# Designing a minibinder against VP5

## The starting design and how it sits

The starting design is a 63-residue minibinder, and its target is VP5. All structures and outcomes described here come from computation rather than measurement.

Target sequence: MIYNIYAMRDELTGFLPPTYDINDAAAMRNFRVAILRSSDSVHYMPSDYSLYRLGLYDSDTGRLIVDEVPTFLMRGEPAADSAPAAKPKRTTKTTQK

Starting binder sequence: GMSEEVAERIMRLPSALIEVYPPGDIDRAVETFREMIEHNGFDVSEEDFEELLQYLIEQLRRQ

Predicted starting complex, target first:
């Protein structure tokens, strides 16, 4: 199976540890959620962070195929437009509050 | 007027935005699309940009 590799980039310190996801939309959604849930600079200074796609990961072979240049996907957005959604979505984590 | 390779890469961007943004948040989706084009340095004419933008807006309104 082919996954995409993503990372947030802090404009001040550089790229954070990479993650993977099945497509750009999922990674972008998770990035927006991370901004809402973070208790640090990602939440308070979201425009200092941006999401990039770095390459591909083939889970059948273990091969990483890194793009020559990361692809910019989106910048962190201020919380005003990310005010609480009406109903929480199902999550994979059960230890919330 | 953009190259076929660049056009193909750019045509995939609206699909991701349509999946991420709710219909009531068209302004944020438009801003993100503009940033995708500018940050990655895609060579897109103003006419082609406006055409892609209208496609994005139309798809978001259908959700």
């Amino acid at each position: 199976m082919i996954y995409n590799i993503y990372a947030m980039r802090d404009e001040l310190t550089g790229f954070l540890p990479p993650t993977y996801d099945i497509n750009d939309a999922a990674a972008m959604r998770n990035f927006r959620v991370a901004i809402l849930r973070s208790s640090d600079s990602v939440h308070y200074m979201p425009s200092d962070y941006s999401l990039y796609r770095l390459g591909l990961y083939d889970s059948d072979t273990g091969r990483l195929i890194v793009d020559e240049v990361p692809t910019f996907l989106m910048r962190g957005e201020p919380a005003a437009d990310s005010a609480p959604a009406a109903k929480p979505k199902r999550t994979t984590k059960t230890t919330q509050k | 007027g953009m190259s076929e390779e660049v056009a193909e890469r750019i045509m995939r961007l609206p699909s991701a935005l349509i999946e991420v943004y709710p219909p009531g948040d068209i302004d944020r989706a438009v801003e993100t699309f503009r940033e995708m084009i500018e940050h990655n340095g895609f060579d897109v004419s103003e006419e082609d940009f406006e055409e892609l933008l209208q496609y994005l807006i139309e798809q978001l309104r259908r959700q």

Two binder helices and the loop between them form the interface. On the first helix, E19 and V20 rest against target A25, which lies in a helix of its own. V20 also touches target M28 and makes a backbone hydrogen bond to target R32. From the loop, binder Y21 leans on that arginine and binder D25 forms a salt bridge with it.

The second helix follows a target strand. Binder T32 meets target M74, binder M36 touches target M28 and L73, and binder E35, H39 and N40 gather around target F72, with N40 hydrogen bonding to its backbone. Salt bridges join binder R28 to target E77 and binder E35 to target R75.

Each step changes the parent, meaning the best design so far, and is compared with it.

## Step 1: V to P at position 20

Changing V to P at position 20 is expected to hurt. The variant has no reliable modelled placement on the target. Proline lacks a backbone NH and strains helices, so it may distort the turn that meets target A25, M28 and R32. The parent keeps V20.

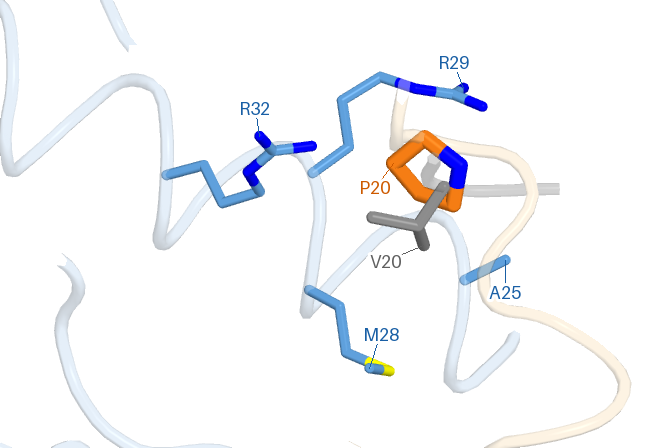
V to P at position 20 near target A25, M28, R29 and R32, overlaid on the parent's pose, with the old side chain gray, the new one orange and target residues blue. In every panel, a dashed line is a polar contact in that particular model; the text counts only contacts that most of the models share.

## Step 2: E to Q at position 19

With E to Q at position 19, the design comes out about level in the prediction. Both side chains lie against target A25, which suggests that the negative charge matters little here. The change is not kept.

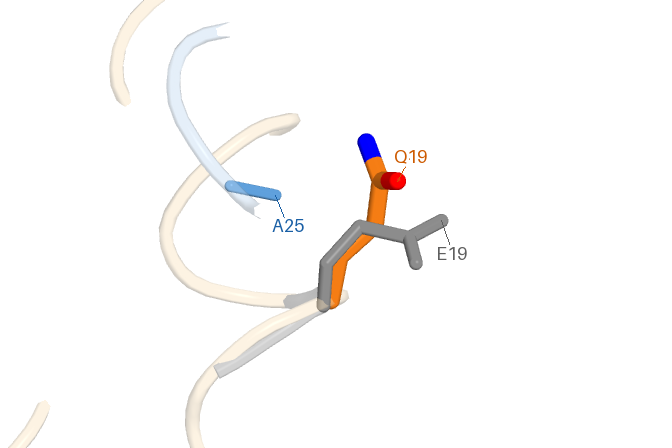
E to Q at position 19 beside target A25, with the parent overlaid on the new pose.

## Step 3: V to W at position 20 and R to H at position 28

Combining V to W at position 20 with R to H at position 28 is disfavored by the calculation, and no dependable pose emerges. Tryptophan may crowd the target helix, while the shorter, mostly neutral histidine would probably lose the salt bridge to target E77. This step cannot separate the two effects, and the parent stands.

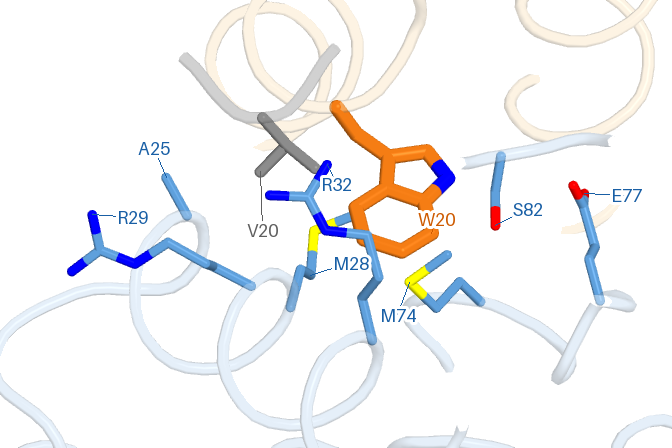
V to W at position 20, with target residues including A25, M28, R29 and R32.

## Step 4: E to H at position 19 and N to G at position 40

E to H at position 19 together with N to G at position 40 comes out far behind in the prediction. How this variant sits is uncertain. Glycine removes the side chain that touches target T71 and bonds to the backbone of target F72, and it tends to loosen helices. That is a plausible cause, though the histidine near target A25 may contribute. Neither change is kept.

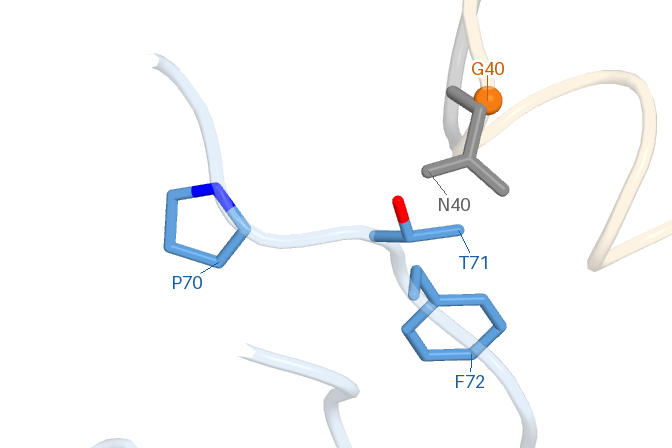
N to G at position 40 near target P70, T71 and F72, overlaid on the parent's pose.

## Step 5: D to E at position 25

Changing D to E at position 25 is expected to help. Both acids form a salt bridge from the binder's loop to target R32. Glutamate is longer by a methylene group, which may let it reach the arginine with less strain. The E25 design becomes the parent.

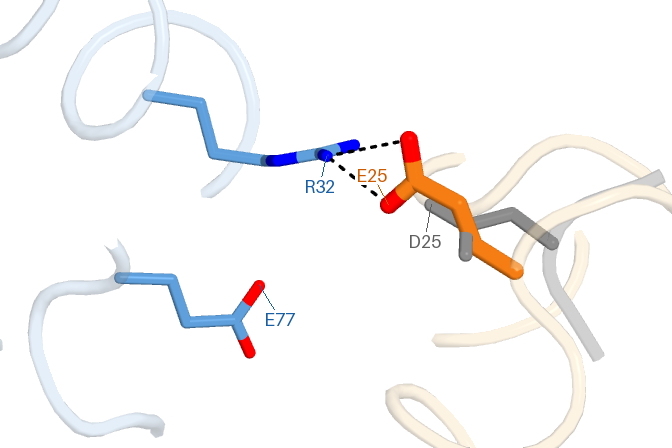
D to E at position 25, with target R32 and E77.

## Step 6: N to I at position 40

The variant with N to I at position 40 is expected to be a much weaker binder. It cannot be placed on the target with confidence. Isoleucine is close to asparagine in size, but its side chain cannot hydrogen bond to the backbone of target F72, which likely explains the drop. N40 stays.

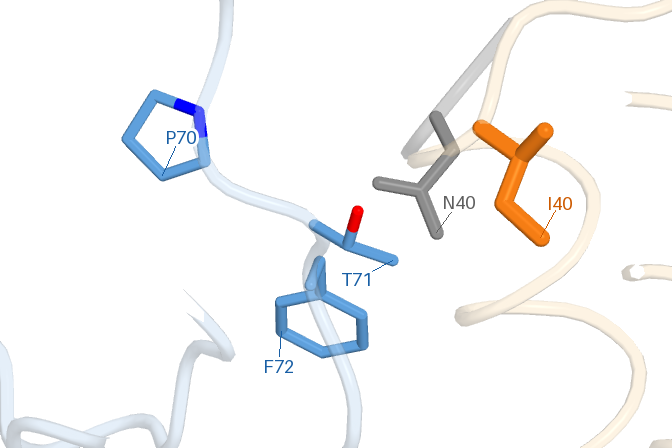
N to I at position 40 near target P70, T71 and F72, overlaid on the parent's pose.

## Step 7: M to W at position 36

The calculation disfavors M to W at position 36. Methionine spans target M28 and L73, touching both helix and strand. Tryptophan keeps L73 and gains packing and a hydrogen bond with target F72, the latter to its backbone, but leaves M28. Elsewhere, binder L13 now meets target M28, and binder R12 comes close to the similarly charged target R53. The rigid ring may shift the binder at a cost that outweighs its new contacts. M36 is retained.

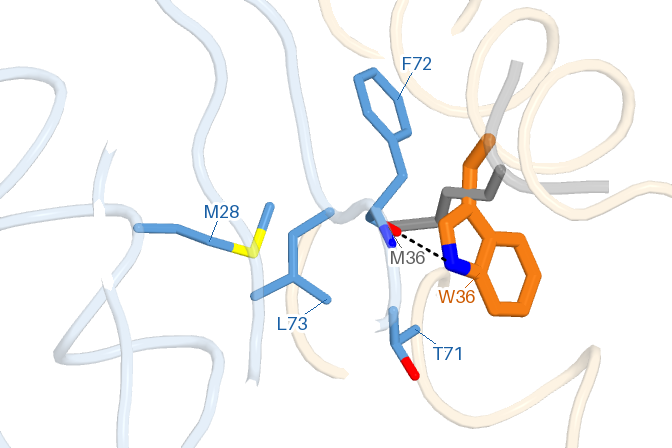
M to W at position 36, with target M28, T71, F72 and L73.

## Step 8: T to F at position 32

Changing T to F at position 32 is expected to hurt badly. The parent's threonine sits against target M74 and hydrogen bonds to target E77, whereas the variant finds no convincing pose. Phenylalanine cannot make that bond and is probably too bulky for the space. The parent is unchanged.

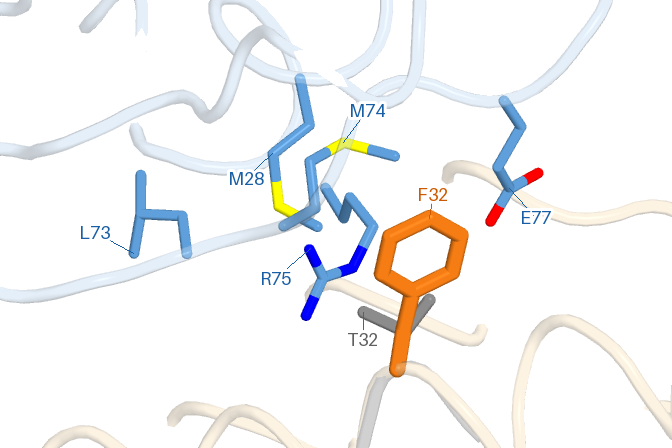
T to F at position 32 near target M28, L73, M74, R75 and E77, overlaid on the parent's pose.

## Step 9: A to L at position 16

With A to L at position 16, the design comes out far ahead in the prediction. Alanine, on the first helix, only grazes target D24, A25 and M28, while leucine settles against them. The larger nonpolar side chain appears to fill a gap between the binder and target helices. Binder M36 loses its contact with target M28, but the trade seems worthwhile. L16 joins E25 in the new parent.

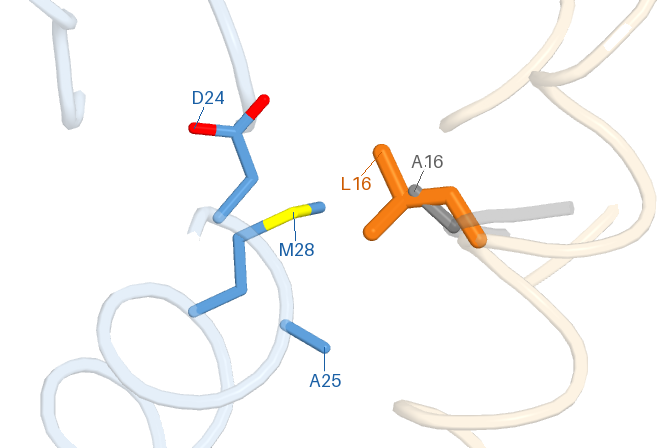
A to L at position 16, with target D24, A25 and M28.

## Step 10: V to A at position 20

V to A at position 20 is strongly disfavored by the calculation. Alanine still touches target A25 and M28 and keeps the backbone hydrogen bond to target R32, so the contacts alone do not explain the loss. Binder R28 even gains a contact with target A79. Valine may simply fill the space more completely, and it stays.

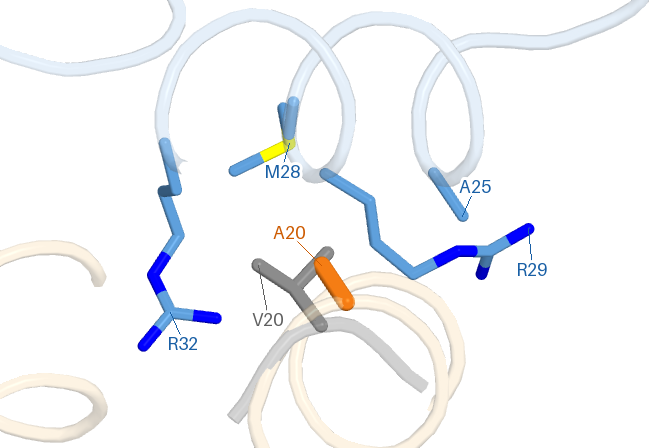
V to A at position 20, with target A25, M28, R29 and R32.

## Step 11: V to W at position 20 and G to A at position 24

Pairing V to W at position 20 with G to A at position 24 is expected to give a much weaker binder, with no trustworthy pose. Tryptophan may be too large for valine's place against target A25 and M28. Binder G24 has no steady contact with the target, but its flexibility could matter to the loop, so neither change can take the blame alone. Both are dropped.

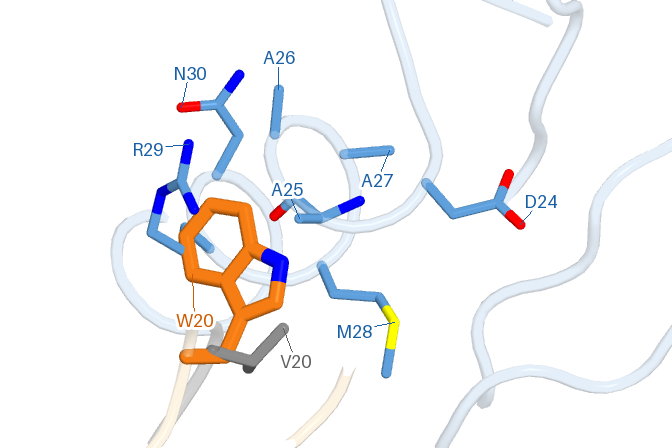
V to W at position 20 beside target residues D24 through N30, overlaid on the parent's pose.

## Step 12: E to I at position 35

E to I at position 35 comes out behind in the prediction. Isoleucine still lies against target F72 and removes a negative charge near target E77, but it gives up the salt bridge to target R75. That loss seems to dominate, despite new contacts from binder Y21 to target E77 and from binder H39 to target Y52. The parent keeps E35.

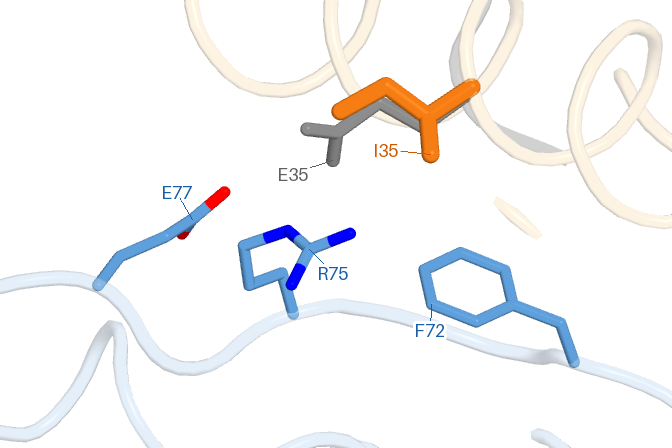
E to I at position 35, with target F72, R75 and E77.

## Step 13: E to A at position 25

Changing E to A at position 25 is expected to hurt. Glutamate pairs with target R32 and touches target A80, while alanine makes no lasting contact. Binder R28 also loses its hydrogen bond to the backbone of target P78. Read alongside step 5, this suggests that both charge and reach count here. E25 remains.

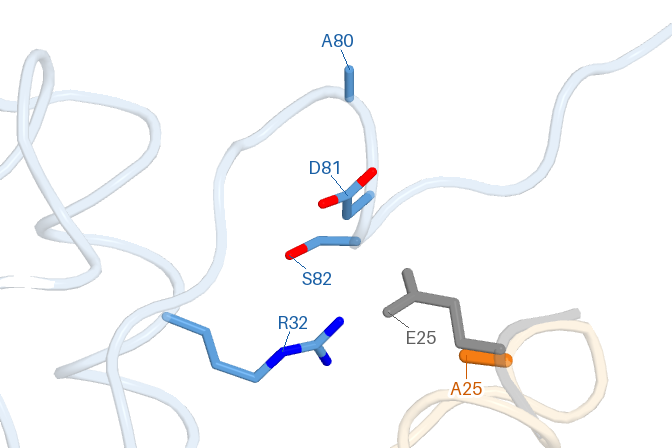
E to A at position 25, with target R32, A80, D81 and S82.

## Step 14: E to W at position 35

The calculation disfavors E to W at position 35. The ring rests on target F72 and R75 but cannot form a salt bridge. Binder Y21 gains contact with target E77, and binder R28 loses contact with target A80. Since isoleucine also trails, packing apparently cannot replace the charge pair with R75. The parent stands.

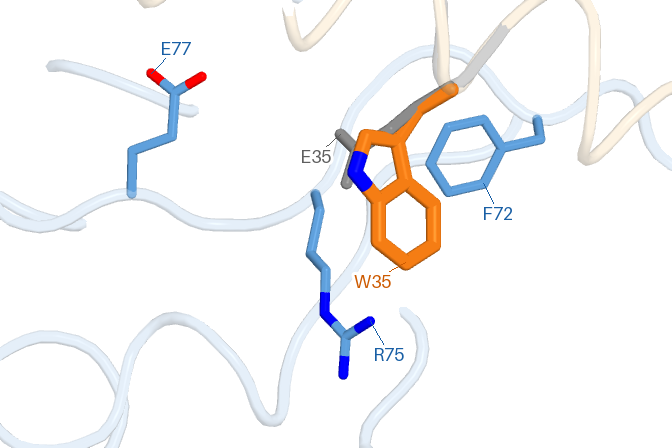
E to W at position 35, with target F72, R75 and E77.

## Step 15: N to M at position 40

With N to M at position 40, the design falls far behind in the prediction, and its placement is unresolved. Methionine is flexible and suits helices, so poor helix formation is an unlikely cause. Like glycine and isoleucine, it lacks the amide that bonds to the backbone of target F72, which points to that bond as the shared loss. N40 is kept.

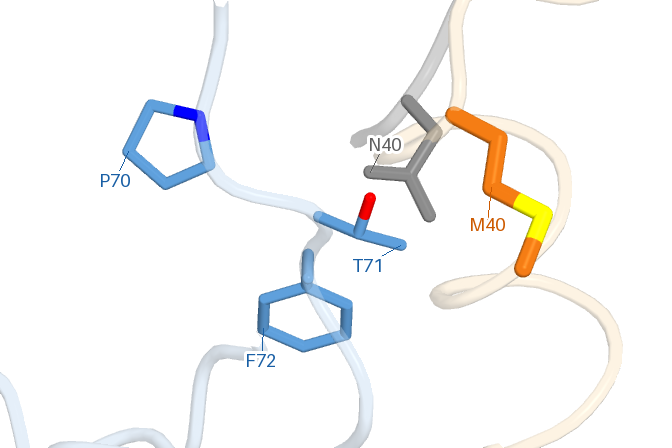
N to M at position 40 near target P70, T71 and F72, overlaid on the parent's pose.

## Step 16: I to V at position 10 and H to E at position 39

I to V at position 10 combined with H to E at position 39 is favored by the calculation. Position 10 has no steady target contact before or after. At position 39, glutamate keeps the packing against target F72 and replaces histidine's hydrogen bond to target R75 with a salt bridge. This charge pair is a plausible source of the gain, though neither change is tested alone. Both are carried forward.

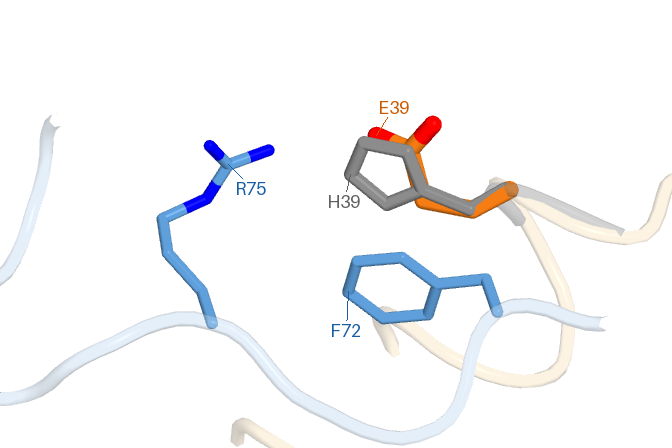
H to E at position 39, with target F72 and R75.

## The resulting design

The best design overall carries V10, L16, E25 and E39. It is expected to be a much stronger binder than the starting design, and its interface is modelled with confidence.

Final binder sequence: GMSEEVAERVMRLPSLLIEVYPPGEIDRAVETFREMIEENGFDVSEEDFEELLQYLIEQLRRQ

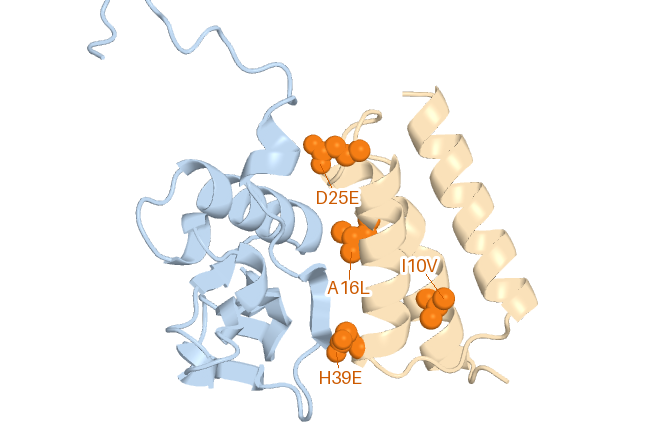
The whole final complex, with the target pale blue, the binder pale orange and the side chains that differ from the start as orange spheres.

## What this target wants from a binder

Against the target helix around A25 and M28, the predictions favor medium-sized nonpolar side chains: leucine at binder position 16 and valine at 20. Alanine seems too small at either site. Proline at 20 is disfavored, as are both paired changes that put tryptophan there.

Along the target strand, the predictions favor asparagine at binder position 40, apparently for its hydrogen bond to the backbone of target F72, and strongly disfavor nonpolar replacements. They also prefer a compact, polar threonine at binder position 32 and a flexible methionine at 36 over the aromatic rings tried there.

Opposite the target's arginines, the predictions favor glutamate: at binder position 25 for target R32, and at 35 and probably 39 for target R75. They weigh against trading the salt bridges at 25 and 35 for uncharged side chains, even ones that still pack against the target.